# Substitutions in a minibinder against a conserved archaeal protein

The target is a conserved archaeal protein from Sulfolobus acidocaldarius.

Target sequence: MSEMPKHRSKIEIMYTILKVLRESETEVKKTHLMYLVGLNYDVFSKYISRIEKLGLVRVNKEGYSLTDSGKRELEMIENYLTIERKLKG

Starting binder sequence: HHHKNLTPEEVEELKEELEYLKKALPFLENLLAGTKAELKAAEEAAARGEDVAFNLDVARENREFIARIQRVMRKFKARQREIRADLA

The two are predicted to dock like this:
Amino acid sequence: MSEMPKHRSKIEIMYTILKVLRESETEVKKTHLMYLVGLNYDVFSKYISRIEKLGLVRVNKEGYSLTDSGKRELEMIENYLTIERKLKG
Amino acid sequence: HHHKNLTPEEVEELKEELEYLKKALPFLENLLAGTKAELKAAEEAAARGEDVAFNLDVARENREFIARIQRVMRKFKARQREIRADLA
């Protein structure tokens, strides 16, 4: 991998955002989600916008939550990351 | 190079790993195909002038992910061949 991300790559950033939403029992407000995932505003704003445009989350007055597509995408990402980790050892 | 004196436990471990690879590779192939489709869609949208900066960024990130998936697939295919040779 080119080789190791010295910065968080797309897949790790998406994973972190989607995982927090799955683990939350209710919608998560935008600023609280940004705090939980530990991203700066510019990076977070880019990825949350992309995730919403792809239909992976929905947003209402209560905040963000996963769509059915978002849940499936998170499972696919988790499976990929598990597979990739097998190469280390 | 390859050992011909595998213990029964080693044979079973290799068979388990082979079954894992048989499931992992089709998953990776499907993920790769989907990622390539996303790349193409982003490139076409950018060419039409739609959200150009956004779609070029999507395309770049998908090219990076495609390369990452392909690298994993190459390593897994090589391991699968090695196991089959050991079990032959």
């Amino acid at each position: 991998m080119s080789e190791m991300p010295k910065h968080r790559s797309k897949i790790e950033i998406m994973y972190t955002i989607l995982k927090v939403l799955r683990e939350s029992e209710t919608e998560v407000k935008k600023t609280h989600l940004m705090y939980l995932v530990g991203l700066n505003y510019d990076v977070f704003s880019k990825y949350i916008s992309r995730i919403e445009k792809l239909g992976l989350v929905r947003v209402n007055k209560e905040g963000y939550s996963l769509t059915d597509s978002g849940k499936r995408e998170l499972e696919m990402i988790e499976n990929y990351l598990t597979i990739e980790r097998k190469l280390k050892g | 190079h390859h050992h011909k004196n595998l213990t029964p436990e080693e044979v079973e471990e290799l068979k388990e790993e082979l079954e894992y690879l048989k499931k992992a590779l089709p998953f990776l192939e499907n993920l790769l195909a989907g990622t390539k489709a996303e790349l193409k869609a982003a490139e076409e949208a950018a060419a039409r002038g739609e959200d150009v900066a956004f779609n070029l960024d999507v395309a770049r990130e998908n090219r990076e992910f495609i390369a990452r998936i392909q690298r994993v697939m190459r390593k897994f295919k090589a391991r699968q061949r090695e196991i089959r040779a050991d079990l032959a």

All structures here are predicted, and every judgement of binding is computed from their interfaces rather than measured.

## Binder helix 2

The first candidate carries p.Val58Ser, at a helix 2 valine that rests against target Arg50. Predicted binding is unchanged, and the starting design remains the running best. Serine only grazes Arg50, which suggests that this nonpolar contact contributes little.

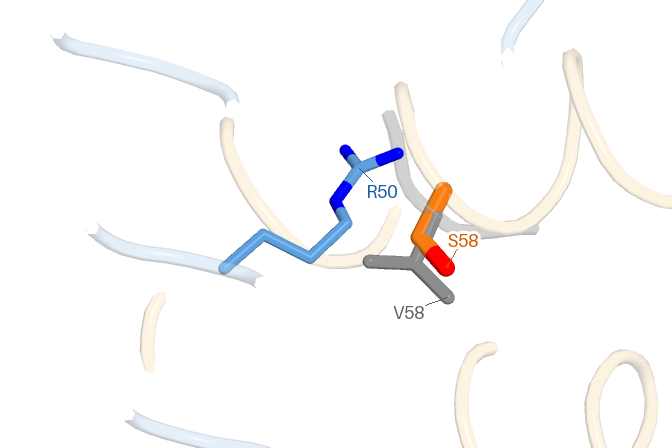
The p.Val58Ser site beside target Arg50, with the old side chain in gray, the new one in orange and target residues in blue. In every panel, a dashed line is a polar contact in that particular model; the text goes by what most predictions agree on, which may be fewer bonds.

The substitution p.Glu61Lys reverses a charge. Binder Glu61 forms salt bridges with target Lys46 and Arg50, hydrogen-bonds to Tyr47, and lies against Lys10 and Tyr47. The change is predicted to be severely damaging. Lysine contacts only target Ser9 and Lys10, and neighbouring contacts rearrange, with binder Asp57 losing its bridge to Lys46. Repulsion from this basic patch probably compounds the loss of the bridges.

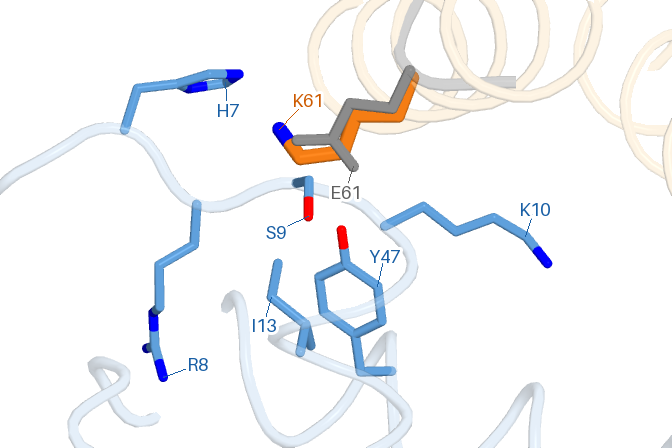
The p.Glu61Lys site, with the old binder laid onto the new pose, near target Ser9, Lys10 and Tyr47.

Binder Arg71, replaced in p.Arg71Lys, has no persistent contact with the target. The modelled interaction gets weaker. Lysine makes no lasting contact either, so the contacts do not explain the result.

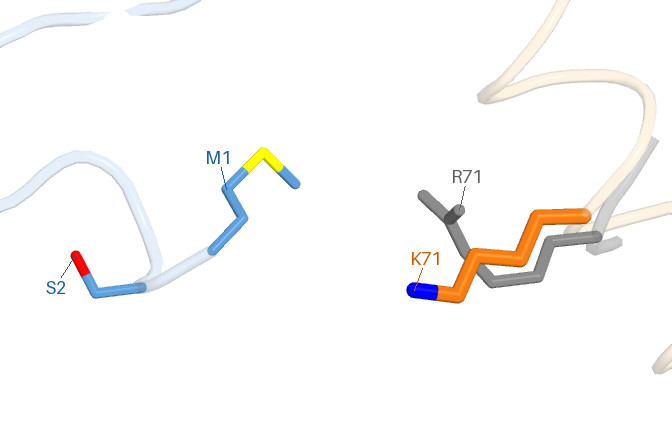
The p.Arg71Lys site with target Met1 and Ser2.

In p.Phe76Thr, a small side chain replaces a binder ring that lies against target Ile83 and Leu87. This is predicted to be advantageous, and the candidate becomes the running best. Threonine hardly reaches either residue, but binder Tyr20 now meets Ile83, and binder Val72 trades Leu87 for target Tyr80 and Glu84. Removing the ring may let the surrounding side chains settle more closely on the target.

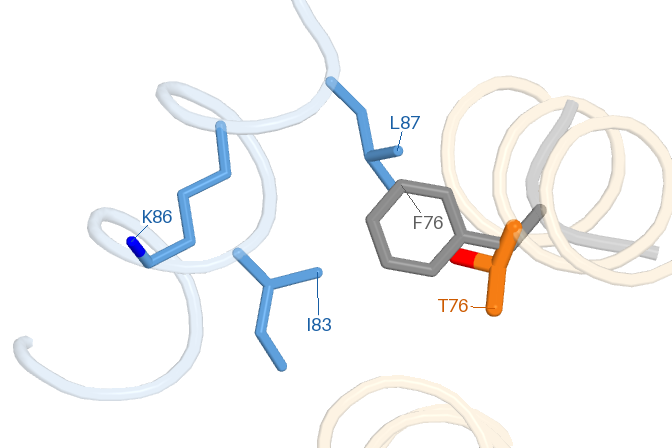
The p.Phe76Thr site with target Ile83, Lys86 and Leu87.

On this background, p.Glu61Ala removes the carboxylate that pairs with target Lys46 and Arg50 and hydrogen-bonds to Tyr47. Predicted binding is reduced. Alanine keeps only a faint contact with target Lys10, and the bridges from binder Asp57 to Lys46 and binder Arg68 to Glu12 also disappear. Because no positive charge is introduced, the result suggests that the acidic group is valuable in itself.

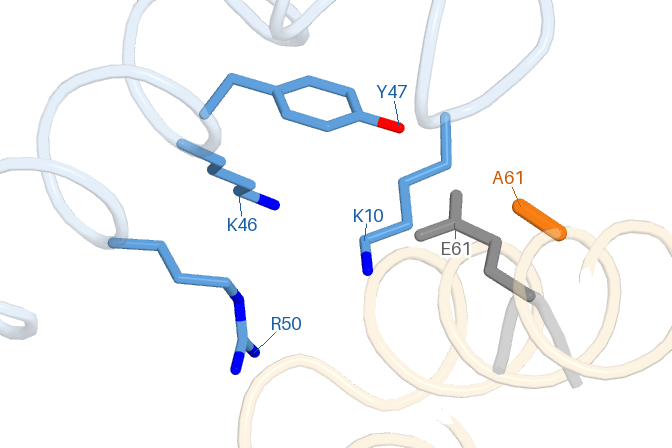
The p.Glu61Ala site with target Lys10, Lys46, Tyr47 and Arg50.

The next candidate, p.Arg68His, alters a binder arginine that bridges target Glu12 and Glu84. It is predicted to weaken binding. Histidine makes neither bridge and merely brushes target Tyr80. Being shorter and mostly neutral, it is probably unable to serve the two carboxylates.

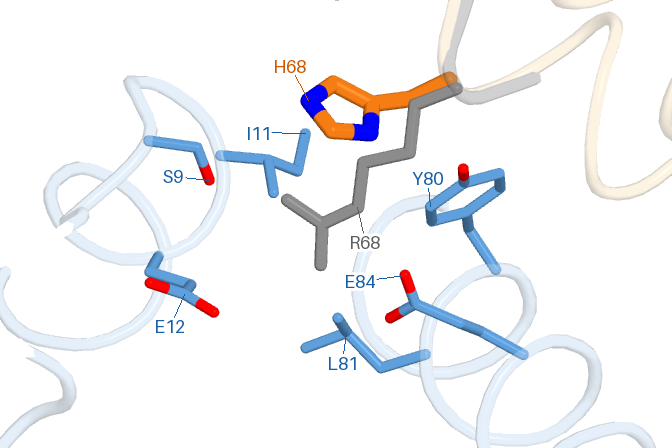
The p.Arg68His site with target Glu12, Tyr80 and Glu84.

## The nonpolar face around target Tyr80 and Ile83

In helix 1, p.Tyr20Phe removes the hydroxyl from a binder ring that contacts target Ile83 and Lys86. The substitution is predicted to be tolerated, and the running best stands. Phenylalanine keeps both contacts, so the ring appears sufficient for them.

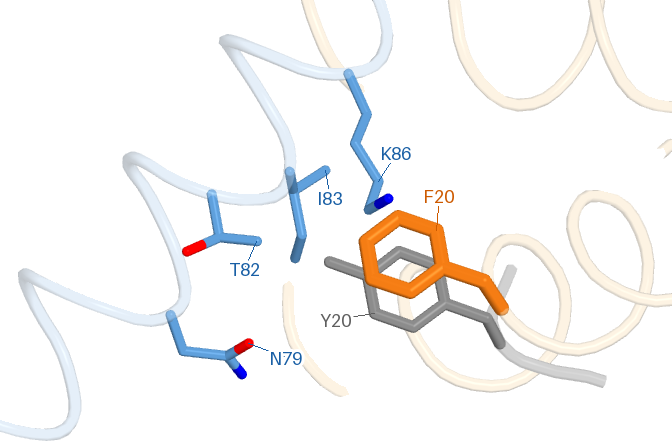
The p.Tyr20Phe site with target Ile83 and Lys86.

The substitution p.Phe65Trp enlarges a helix 2 ring that sits against target Ile11 and Tyr80. Predicted binding stays about level, so tryptophan is not carried forward. It retains both partners, while binder Arg68 gains packing and a backbone hydrogen bond with Tyr80, and binder Ile69 loses touch with it. These shifts may offset one another.

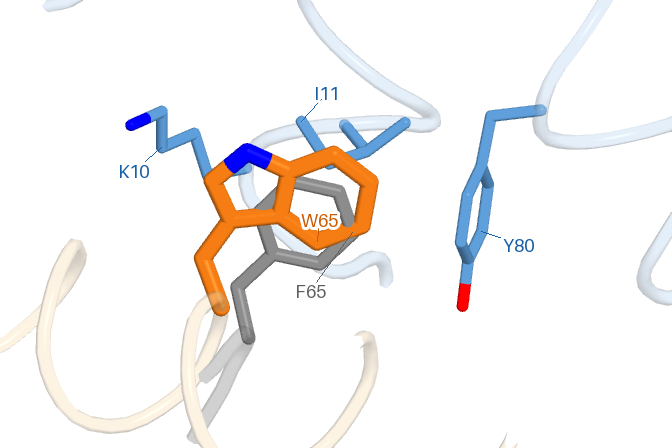
The p.Phe65Trp site with target Lys10, Ile11 and Tyr80.

Further along helix 2, p.Lys75Tyr replaces a binder lysine that lies along target Leu87. The modelled interaction gets much weaker. Tyrosine scarcely reaches Leu87, perhaps because a rigid ring cannot follow the path of a flexible chain. That lost contact alone hardly explains so large an effect.

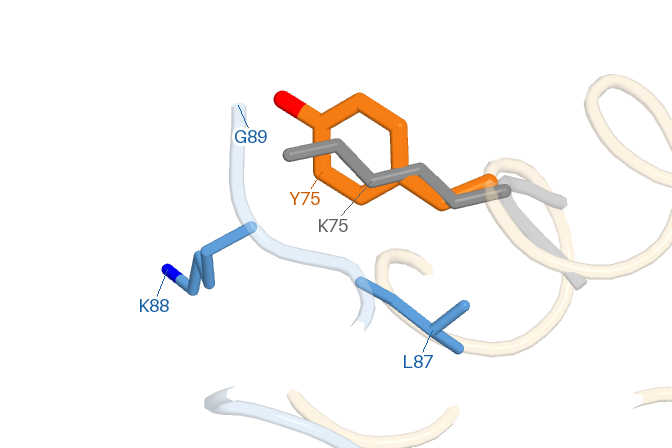
The p.Lys75Tyr site with target Leu87, Lys88 and Gly89.

Binder Phe27, shortened by p.Phe27Thr, extends from helix 1 across target Met76, Asn79, Tyr80 and Ile83. The change is predicted to be damaging. Threonine reaches only Ile83, and the likely cost is the loss of broad nonpolar coverage along this target helix.

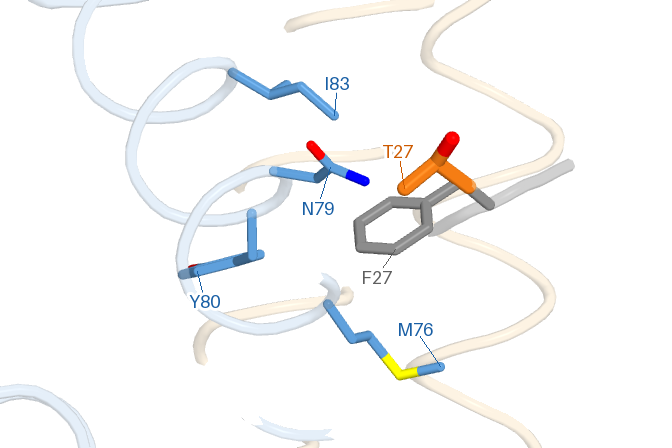
The p.Phe27Thr site with target Met76, Asn79, Tyr80 and Ile83.

One turn away, p.Leu31Ile moves the branch point of a binder side chain that touches target Met76 and Tyr80. Predicted binding is unchanged, and leucine is kept. Isoleucine contacts both residues, although binder Leu28 parts from target Ile83. Either aliphatic shape seems to fit.

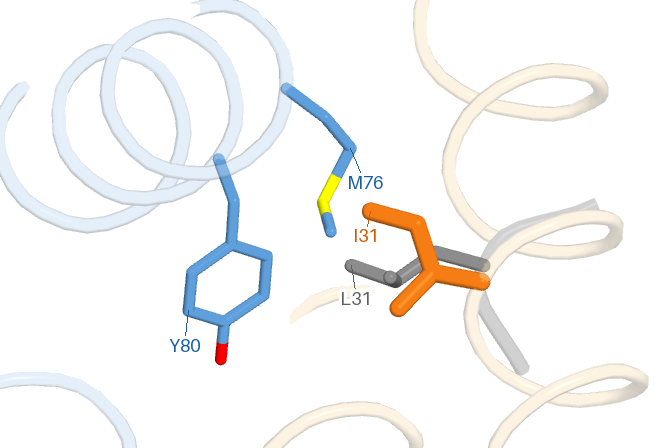
The p.Leu31Ile site with target Met76 and Tyr80.

With p.Phe27Tyr, a hydroxyl is added to the binder ring that covers target Met76, Asn79, Tyr80 and Ile83. Predicted binding is reduced. Tyrosine hydrogen-bonds to the Met76 backbone and keeps Asn79 and Ile83, but no longer packs against Met76 or Tyr80. Elsewhere, binder Arg68 meets Tyr80, binder Lys75 and Arg79 leave target Leu87, and binder Glu38 loses its bridge to target Lys10. As with threonine, the missing packing probably matters, and the new hydrogen bond does not appear to compensate.

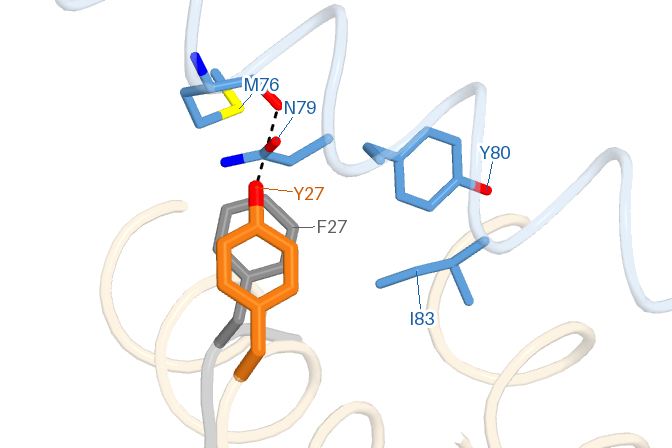
The p.Phe27Tyr site with target Met76, Asn79, Tyr80 and Ile83.

## Target Arg50 and the helix 1 contacts

In helix 2, p.Phe54Glu places an acid where a binder ring leans on target Arg50. It is predicted to strengthen binding, and this candidate, which retains Thr76, becomes the running best. Glu54 forms a salt bridge with Arg50, as does binder Asp57, while binder Glu61 gives up its bridge to target Lys46. Charge pairing seems to suit this arginine better than aromatic packing.

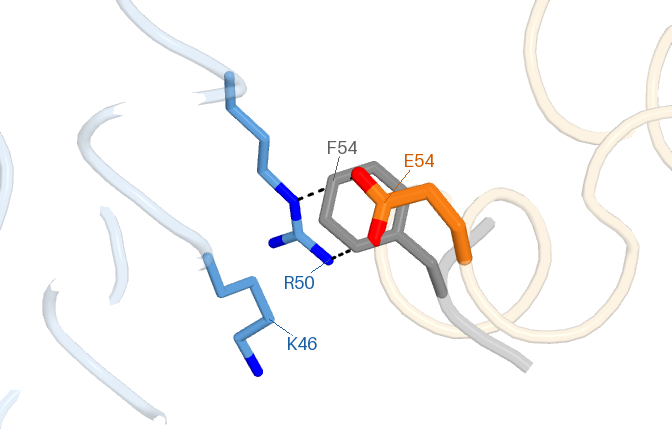
The p.Phe54Glu site with target Lys46 and Arg50.

The substitution p.Glu61Asp shortens the binder acid that now bridges target Arg50, hydrogen-bonds to Tyr47, and rests against Lys10 and Tyr47. The modelled interaction is about as strong as before, so glutamate stays. Aspartate loses the packing against Tyr47 but preserves the other contacts. Together with the lysine and alanine results, this suggests that the carboxylate matters more than chain length.

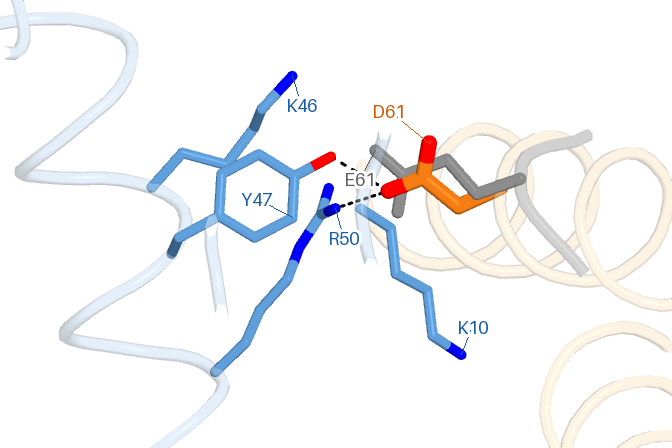
The p.Glu61Asp site with target Lys10, Lys46, Tyr47 and Arg50.

In helix 1, p.Ala24Phe adds a ring where a binder methyl group meets target Ile83. This is predicted to weaken binding sharply. Phenylalanine contacts target Met76, Asn79, Tyr80 and Ile83, but the binder shifts position. Binder Phe27 moves toward target Glu73 and Ile77, and binder Tyr20 abandons Ile83 and Lys86 for a hydrogen bond to Asn79. The original arrangement probably has no room for the ring, whose extra contacts come at the expense of the overall fit.

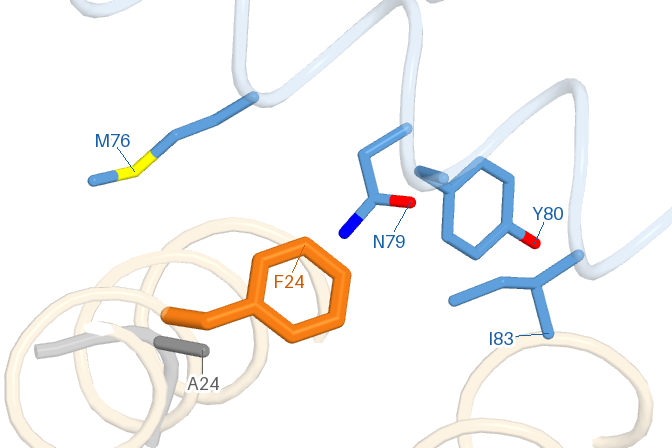
The p.Ala24Phe site, with the old binder laid onto the new pose, near target Met76, Asn79, Tyr80 and Ile83.

Another candidate repeats p.Leu31Ile on the current running best, where the binder leucine touches only target Tyr80. It is predicted to be tolerated and is not carried forward. Isoleucine reaches target Met76 as well as Tyr80, but the added contact apparently counts for little.

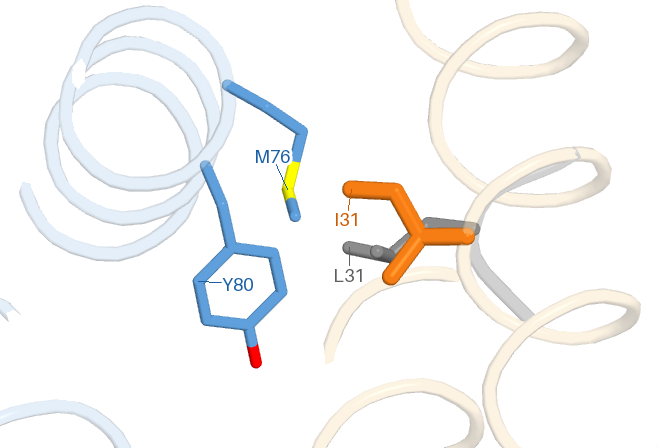
The p.Leu31Ile site on the Glu54 background, with target Met76 and Tyr80.

Back in helix 2, p.Glu54Asp shortens the binder acid paired with target Arg50. Predicted binding is essentially unchanged, and Glu54 is retained. Aspartate preserves the salt bridge, although binder Glu61 no longer packs against target Tyr47. Both acids seem able to reach the flexible arginine.

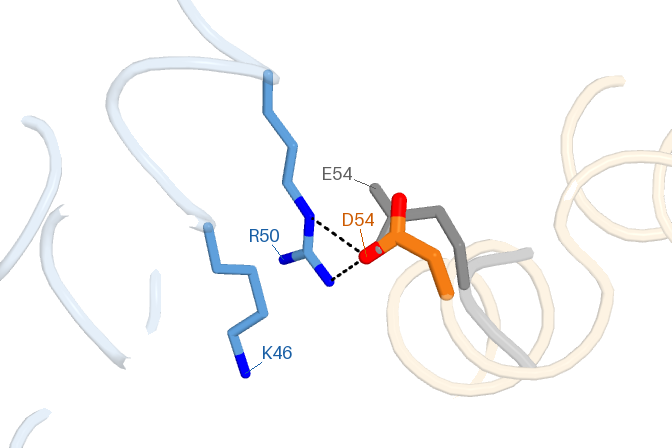
The p.Glu54Asp site with target Lys46 and Arg50.

## The interface as a whole

The best design overall combines p.Phe54Glu and p.Phe76Thr. Its predicted binding is greatly improved over the starting design, and its interface is modelled with confidence.

Final binder sequence: HHHKNLTPEEVEELKEELEYLKKALPFLENLLAGTKAELKAAEEAAARGEDVAENLDVARENREFIARIQRVMRKTKARQREIRADLA

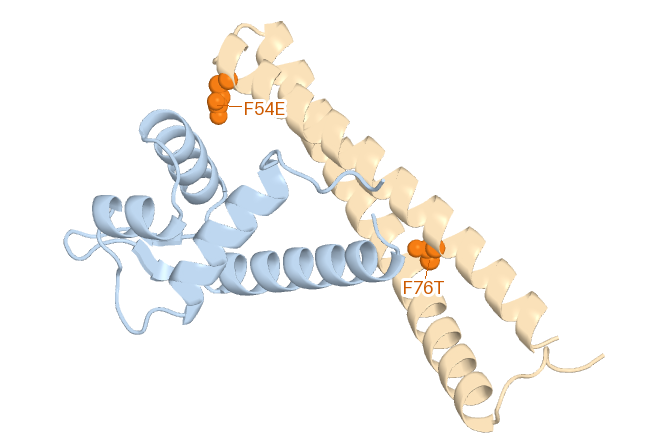
The final complex, with the target in pale blue, the binder in pale orange and the side chains changed by p.Phe54Glu and p.Phe76Thr as orange spheres.

The predictions favor acidic side chains opposite the target's basic patch at Lys10, Lys46 and Arg50. Binder Glu54, Asp57 and Glu61 converge on Arg50, and Glu61 also hydrogen-bonds to Tyr47. Glutamate or aspartate serves at positions 54 and 61, whereas alanine and especially lysine are disfavored at 61. Target Glu12 and Glu84 call for the opposite charge, supplied by binder Arg68 and not by histidine.

On the nonpolar face formed by target Met76, Tyr80, Ile83 and Leu87, the predictions favor side chains sized to their sites: phenylalanine at binder position 27, alanine at 24 and threonine rather than phenylalanine at 76. There is more latitude at binder positions 20 (tyrosine or phenylalanine), 31 (leucine or isoleucine), 58 (valine or serine) and 65 (phenylalanine or tryptophan). The changes to avoid here are a bulky ring at 24, threonine or tyrosine at 27 and tyrosine in place of Lys75. Binder Arg71 is also preferred to lysine, for reasons the modelled contacts do not reveal.